Interviewer: The target is a response regulator receiver domain-containing protein from Chitinophagaceae.

Target sequence: MEQPIKVLAIGRNEEIMTVLHRLLNAKEQRTGVTVTTDAEAVAACQQETFDIILFCAGVTPQEAAALTAKLRALQPRAVITRHFGGGSGLLENEIQNALAQRQ

Starting minibinder sequence: QSIFERFLRLARKNAEEIAPEFKADEETAELIFEFLVDPAVGFAKQIEKYEKKVGEELSEEELEKQFKEIISEEKKDLKEIIRR

The predicted pose of the binder on its target:
Amino acid sequence: MEQPIKVLAIGRNEEIMTVLHRLLNAKEQRTGVTVTTDAEAVAACQQETFDIILFCAGVTPQEAAALTAKLRALQPRAVITRHFGGGSGLLENEIQNALAQRQ
Amino acid sequence: QSIFERFLRLARKNAEEIAPEFKADEETAELIFEFLVDPAVGFAKQIEKYEKKVGEELSEEELEKQFKEIISEEKKDLKEIIRR
């Protein structure tokens, strides 16, 4: 695996998502795409493959459930999970747990 | 008391301690919640899964230490947003 881990983060608050974008891209072996709308999330999943998809602050459980149905069709191998908090405190643990589920 | 309730209480205490450093408005309150309270839910879920998988409970001291480290990181990230 010499390819970076690809993460899509889906949220609503632009300032929170800007922080997450920097944090996701701070590691050499990882790249992150951040979006703030369902349409952008779908478009991103049509353009590239992701290993992990994170639902972030501002996405309600109902919105996440509805969008997950669409995203699983586009990204059958991606692990879809939630990011808790706004920043870095749990992010790395959440990513490591998701990577463990890929296998 | 459940592990979720314990960490939610600690998270509220941290939010109350830091709230005076920031403007008292609705947008700031939402950011404080997302950075300082919501992680308690995430941490509790991670610990429940870990303890179930390994069949072993972490000590209260270790749990509190790890949670304080999580909150310290969240506080730094929050302050970067709000200082602008």

None of these binders has been made or tested, so all structures and outcomes are predictions.

The first trial changes the binder's glutamate 34 to glutamine and proline 39 to tryptophan, in helix 2. Glu34 touches target Ala57 and shares a backbone hydrogen bond with target Gly86, while Pro39 rests on target Gly85. Can these mutations be regarded as beneficial?

Designer: No, they are predicted to be highly detrimental. No reliable bound arrangement emerges. Tryptophan may be too bulky so close to the target's backbone, though either mutation could be responsible.

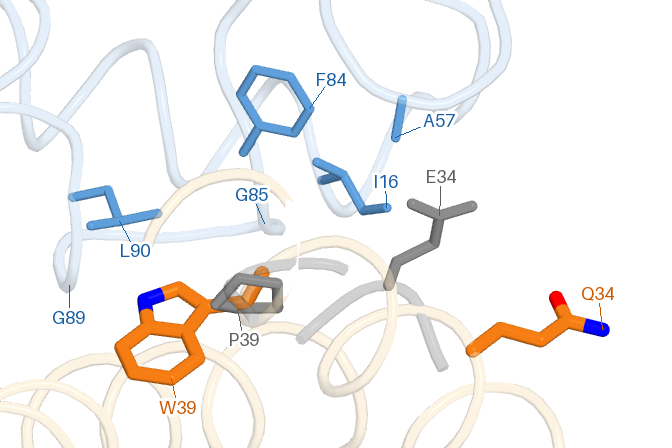
Glutamate 34 to glutamine and proline 39 to tryptophan, overlaid on the parent's pose, with old side chains gray, new ones orange and target residues including Ala57 and Gly85 blue. Dashes in these pictures mark polar contacts in a single prediction; some don't hold up in repeat predictions, and the text doesn't count them.

Interviewer: Also in helix 2, take aspartate 38 to tryptophan and valine 41 to isoleucine. Both original residues touch target Phe84, and Asp38 forms a salt bridge with target Arg82 and a hydrogen bond to target Gly85. Does this hurt binding?

Designer: Yes, predicted binding suffers. Trp38 lies against the same target residues without either polar bond, and Ile41 only grazes Phe84. The extra bulk apparently fails to replace what is lost.

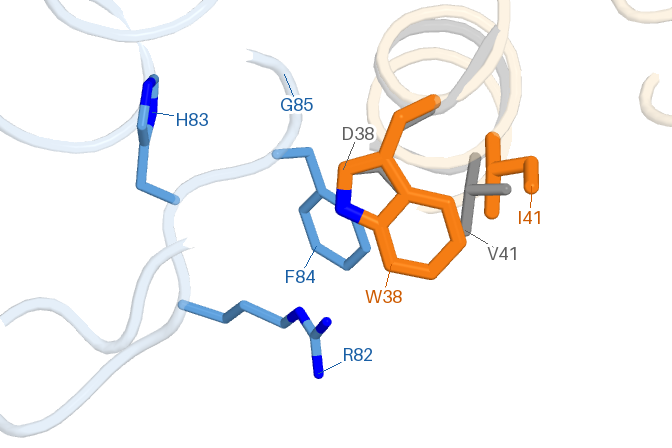
Aspartate 38 to tryptophan and valine 41 to isoleucine, beside target Arg82, Phe84 and Gly85.

Interviewer: Next come glutamate 27 to arginine in helix 2 and isoleucine 81 to valine in helix 3. Glu27 has no stable target contact, while Ile81 touches Glu15, Ile16 and Val19 on a target helix. Does the binder hold on more or less avidly?

Designer: More avidly, the predictions suggest, and this becomes the parent sequence. Arg27 forms a salt bridge with target Glu15, while Val81 keeps target Glu15 and Val19 but loses Ile16. The charge pairing is a plausible reason, although neither mutation appears alone.

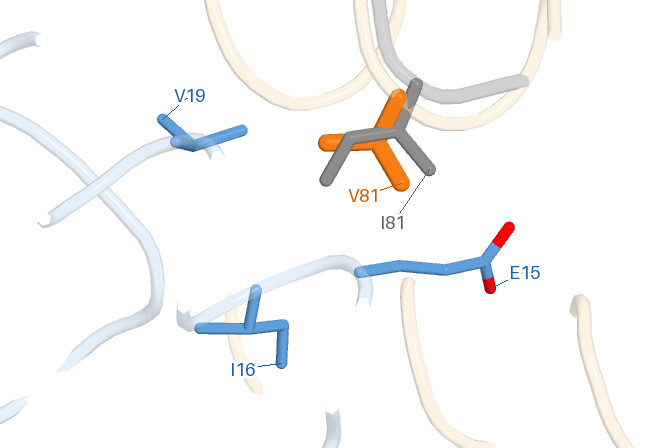
Isoleucine 81 to valine, beside target Glu15, Ile16 and Val19.

Interviewer: In helix 2, consider arginine 27 to glutamine and glutamate 30 to arginine. Arg27 holds that salt bridge, and Glu30 brushes target Asn13. How does predicted affinity change?

Designer: It falls. Gln27 only grazes target Asn13, Arg30 finds no steady partner, and binder Glu34 loses its backbone hydrogen bond. Those losses, with the missing salt bridge, probably outweigh some new packing by helix 3.

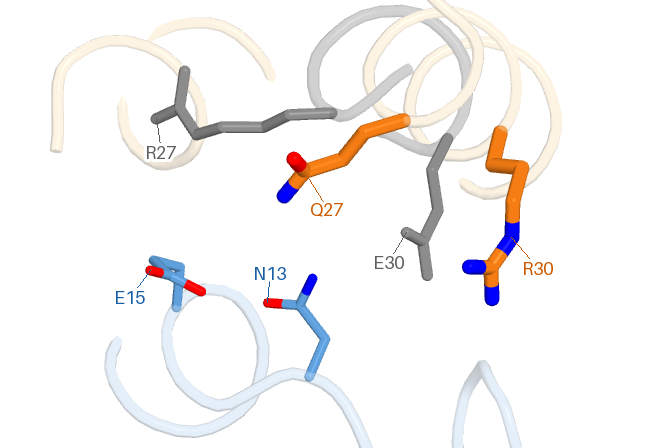
Arginine 27 to glutamine and glutamate 30 to arginine, beside target Asn13 and Glu15.

Interviewer: Now take phenylalanine 35 to glutamate in helix 2 and glutamate 73 to aspartate in helix 3. Phe35 sits against target Ile16, Gly86 and Gly87, and Glu73 against target Gly89. Will the target be bound less tightly?

Designer: Yes, far less tightly in the prediction, with no convincing complex. Placing a charge where an aromatic ring meets isoleucine and glycines is probably costly, though Asp73 may contribute.

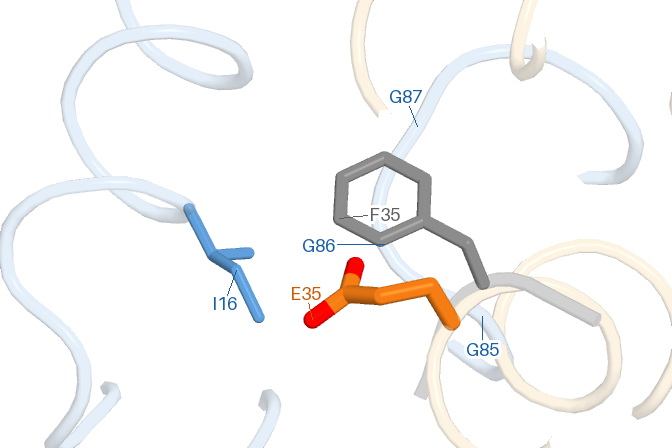
Phenylalanine 35 to glutamate, overlaid on the parent's pose near target Ile16, Gly86 and Gly87.

Interviewer: Another trial pairs phenylalanine 35 to tyrosine, at that same patch, with isoleucine 70 to phenylalanine. Ile70, in helix 3, touches target Gly89 and Leu90. What is the impact on binding strength?

Designer: Computed binding strength decreases sharply. Both new rings keep the old partners, but binder Asp38 and Glu74 lose hydrogen bonds to target Gly85 and Gly86, respectively. The larger side chains may disturb the fit against this glycine-rich loop.

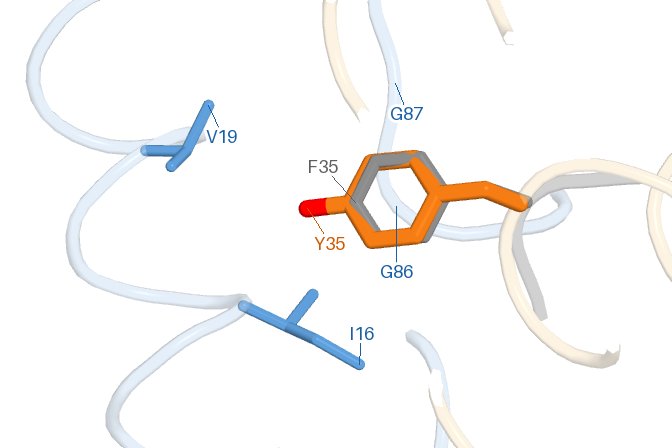
Phenylalanine 35 to tyrosine, beside target Ile16, Val19, Gly86 and Gly87.

Interviewer: Consider arginine 27 to proline and aspartate 77 to asparagine. Arg27 pairs with target Glu15. Asp77, in helix 3, touches target Gly87 and hydrogen bonds to the backbone and side chain of target Ser88. Is this beneficial?

Designer: No, it is predicted to be very detrimental, leaving the binder without a dependable placement. Proline removes the positive charge and may distort helix 2, while neutral asparagine may hold Ser88 less well.

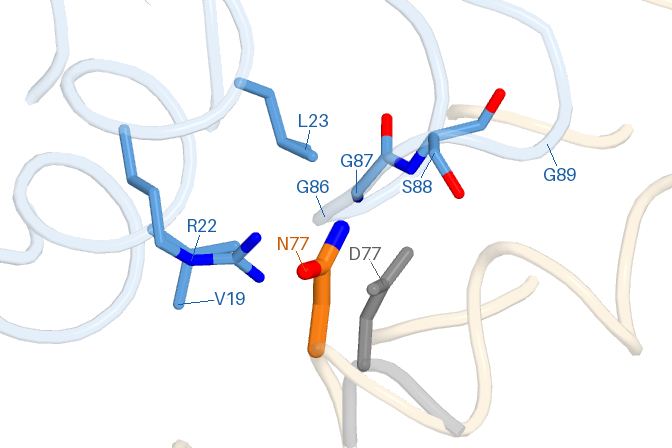
Aspartate 77 to asparagine, overlaid on the parent's pose near target Gly87 and Ser88.

Interviewer: In helix 2, take phenylalanine 35 to methionine and glycine 42 to aspartate. Phe35 meets target Ile16 and the glycine-rich loop, while Gly42 skims target Phe84 and Leu90. Before these go on an order sheet, do they hurt binding?

Designer: Yes, modelled binding suffers badly, and no clear complex forms. Methionine lacks the ring's flat surface, and aspartate brings charge near hydrophobic residues. Either could explain it.

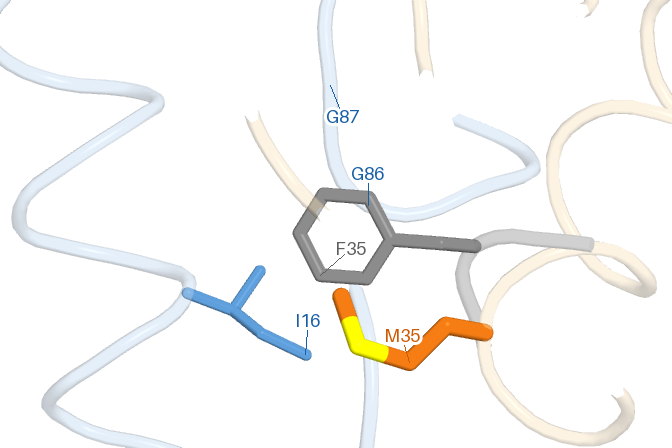
Phenylalanine 35 to methionine, overlaid on the parent's pose near target Ile16, Gly86 and Gly87.

Interviewer: Next are aspartate 38 to proline and glutamate 73 to alanine. Asp38 bonds with target Arg82 and Gly85 and touches Phe84, while Glu73 touches target Gly89. Is binding more or less avid?

Designer: More avid, by prediction, so both mutations enter the parent sequence. Yet Pro38 only brushes target Phe84 and Gly85, and Ala73 only grazes target Ser88 and Gly89. The contacts don't explain the gain.

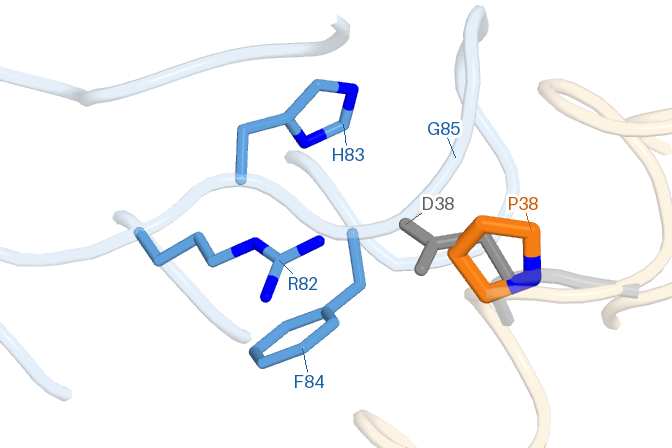
Aspartate 38 to proline, beside target Arg82, Phe84 and Gly85.

Interviewer: Now consider leucine 31 to methionine and aspartate 77 to serine. Leu31, in helix 2, rests on target Ile16, and Asp77 hydrogen bonds to target Ser88. How do these change affinity?

Designer: They are expected to lower it greatly, and the binder's position becomes uncertain. Serine may be too short to preserve the Ser88 bonds, and flexible methionine may fit Ile16 less well.

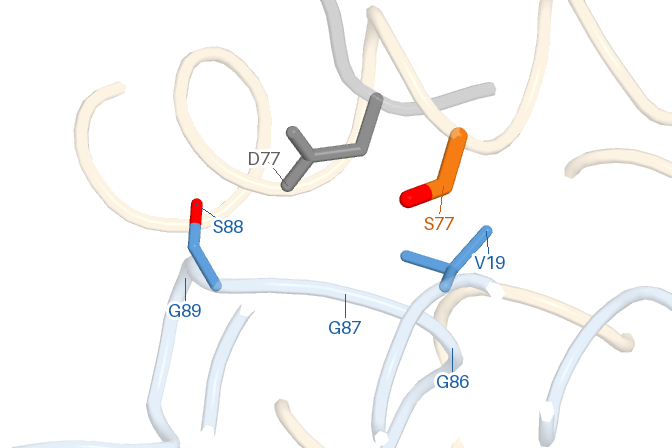
Aspartate 77 to serine, overlaid on the parent's pose near target Gly87 and Ser88.

Interviewer: Take glutamate 34 to asparagine and proline 39 to tyrosine. Glu34 touches target Ile16 and Ala57 alongside its backbone bond, and Pro39 lies against target Phe84 and Gly85. Will the target be held less tightly?

Designer: Yes, much less tightly as modelled, with no trustworthy arrangement. A large ring at position 39 may again crowd the loop, but its effect cannot be separated from that of Asn34.

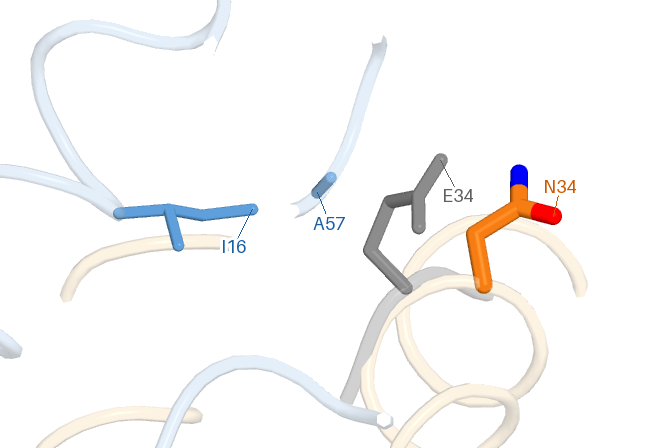
Glutamate 34 to asparagine, overlaid on the parent's pose near target Ile16 and Ala57.

Interviewer: Next come isoleucine 71 to methionine in helix 3 and arginine 84 to glutamine at the binder's tail. Ile71 has no steady target contact, and binder Arg84 lies near target Arg22. What happens to binding strength?

Designer: Predicted binding strength increases, making this the parent sequence. Neither new residue contacts the target consistently. Relief of repulsion between the arginines is a reasonable explanation, although Met71 could contribute indirectly.

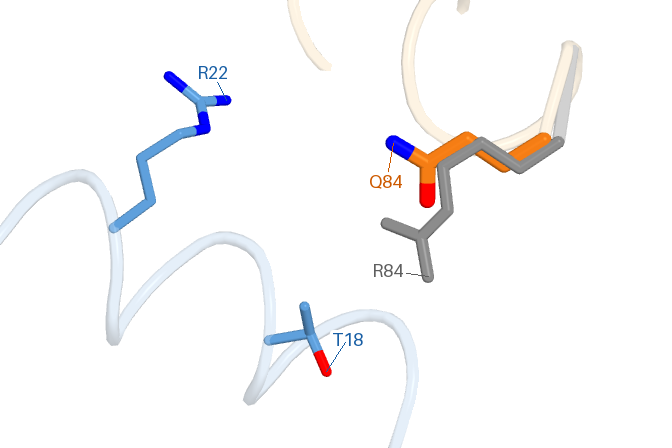
Arginine 84 to glutamine, beside target Thr18 and Arg22.

Interviewer: In helix 2, consider proline 39 to leucine and glutamine 46 to methionine. Pro39 touches target Phe84 and Gly85, and Gln46 hydrogen bonds to target Asn93. Can this be called beneficial?

Designer: No, the predicted effect is strongly detrimental. Both new residues reach target Leu90, but the Asn93 bond disappears, as do those from binder Glu30 to target Asn13 and binder Glu34 to target Gly86. The binder seems to shift, and the contacts it gains apparently don't compensate.

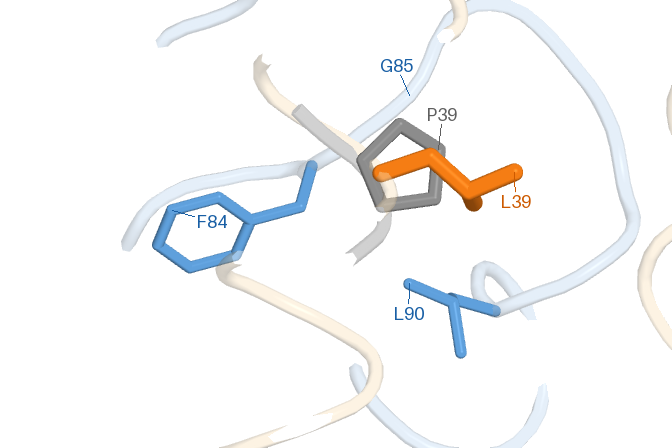
Proline 39 to leucine, beside target Phe84, Gly85 and Leu90.

Interviewer: Now take glutamate 34 to methionine and valine 41 to glutamate. Glu34 contacts target Ile16, Ala57 and Gly86, and Val41 touches target Phe84. Does this hurt binding?

Designer: No, it is predicted to be essentially neutral, and the parent sequence stays. Met34 keeps the packing without the backbone bond, while Glu41 keeps Phe84 and adds a salt bridge to target Arg82. Binder Glu30 and Lys45 lose contacts, so gains and losses may cancel.

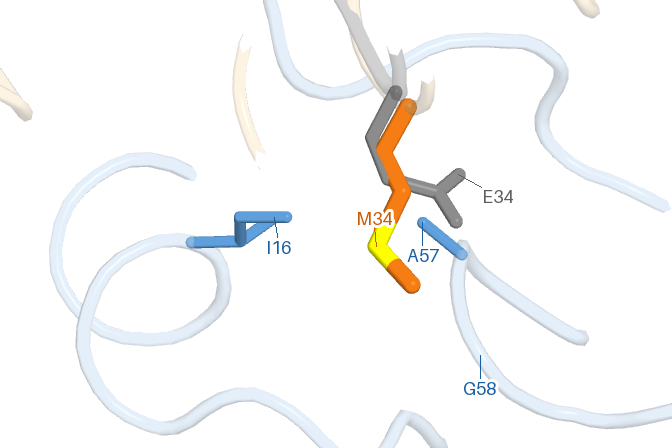
Glutamate 34 to methionine, beside target Ile16, Ala57 and Gly58.

Interviewer: Another trial combines glutamate 30 to glutamine with phenylalanine 35 to tyrosine. Glu30 hydrogen bonds to target Asn13, and Phe35 meets target Ile16, Gly86 and Gly87. Does it bind more or less avidly?

Designer: Far less avidly, the predictions suggest, with no well-defined complex. Both Tyr35 variants fare poorly, hinting that the added hydroxyl fits badly, though each carries another mutation.

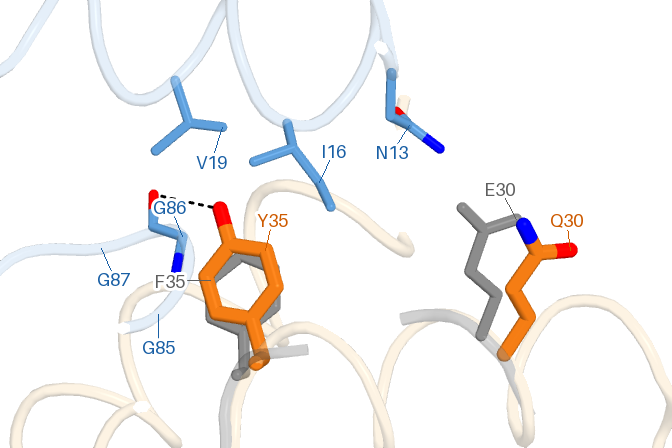
Glutamate 30 to glutamine and phenylalanine 35 to tyrosine, overlaid on the parent's pose near target Asn13, Ile16 and Gly86.

Interviewer: Consider glutamate 34 to aspartate and proline 38 to threonine. Glu34 contacts target Ile16, Ala57 and Gly86, while Pro38 skims target Arg82, Phe84 and Gly85. How does affinity change?

Designer: Computed affinity drops. Asp34 keeps the old contacts and Thr38 hydrogen bonds to the backbone of target Gly85. However, binder Glu30 loses target Asn13 and binder Pro39 loses target Phe84, suggesting a less favorable seating.

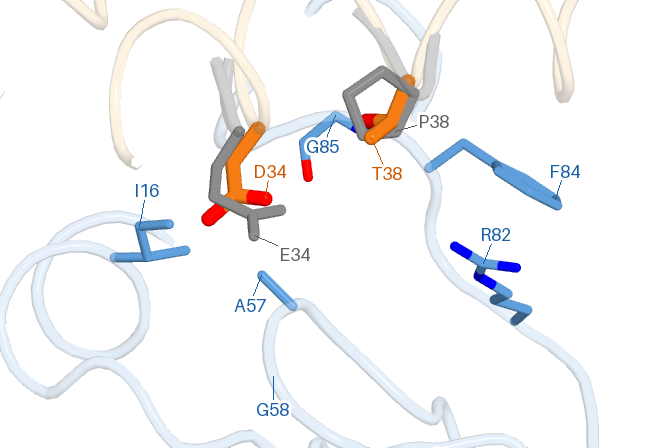
Glutamate 34 to aspartate and proline 38 to threonine, beside target Ile16, Ala57, Phe84 and Gly85.

Interviewer: Which design is best overall?

Designer: The one carrying Arg27, Pro38, Met71, Ala73, Val81 and Gln84. It is predicted to bind far better than the start, with a confidently modelled interface.

Its sequence is: QSIFERFLRLARKNAEEIAPEFKADERTAELIFEFLVPPAVGFAKQIEKYEKKVGEELSEEELEKQFKEIMSAEKKDLKEVIRQ

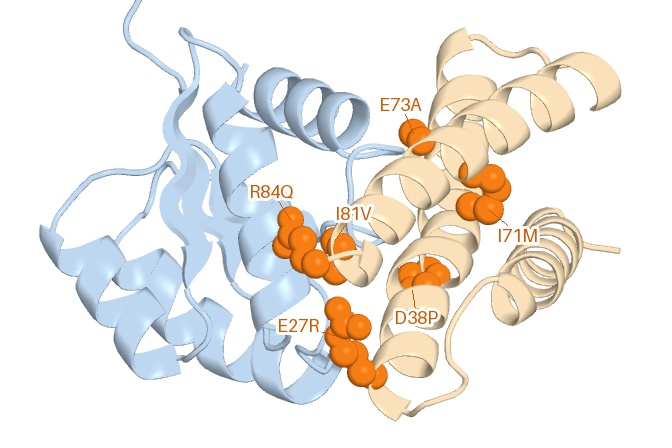
The final complex, with the target pale blue, the binder pale orange and side chains that differ from the start as orange spheres.

Interviewer: What does this target want from a binder?

Designer: The predictions favor a close fit around the target loop from Phe84 to Leu90. Acidic binder residues Glu74 and Asp77 hydrogen bond to its backbone, although Glu74 is never varied. Binder Phe35 supplies a plain aromatic ring, Pro39 a compact contact, and Val41 and Ile70 nonpolar packing.

Beyond that loop, they favor binder Leu31 and Val81 against the target's Ile16 and Val19 patch, a positive residue facing target Glu15, and a neutral tail residue near target Arg22. Binder Glu30 and Gln46 add hydrogen bonds, while a salt bridge to target Arg82 appears dispensable.

They argue against replacing binder Phe35 or Asp77, or putting a bulky residue at position 39. Because all the mutations come in pairs, each single-position preference remains an inference.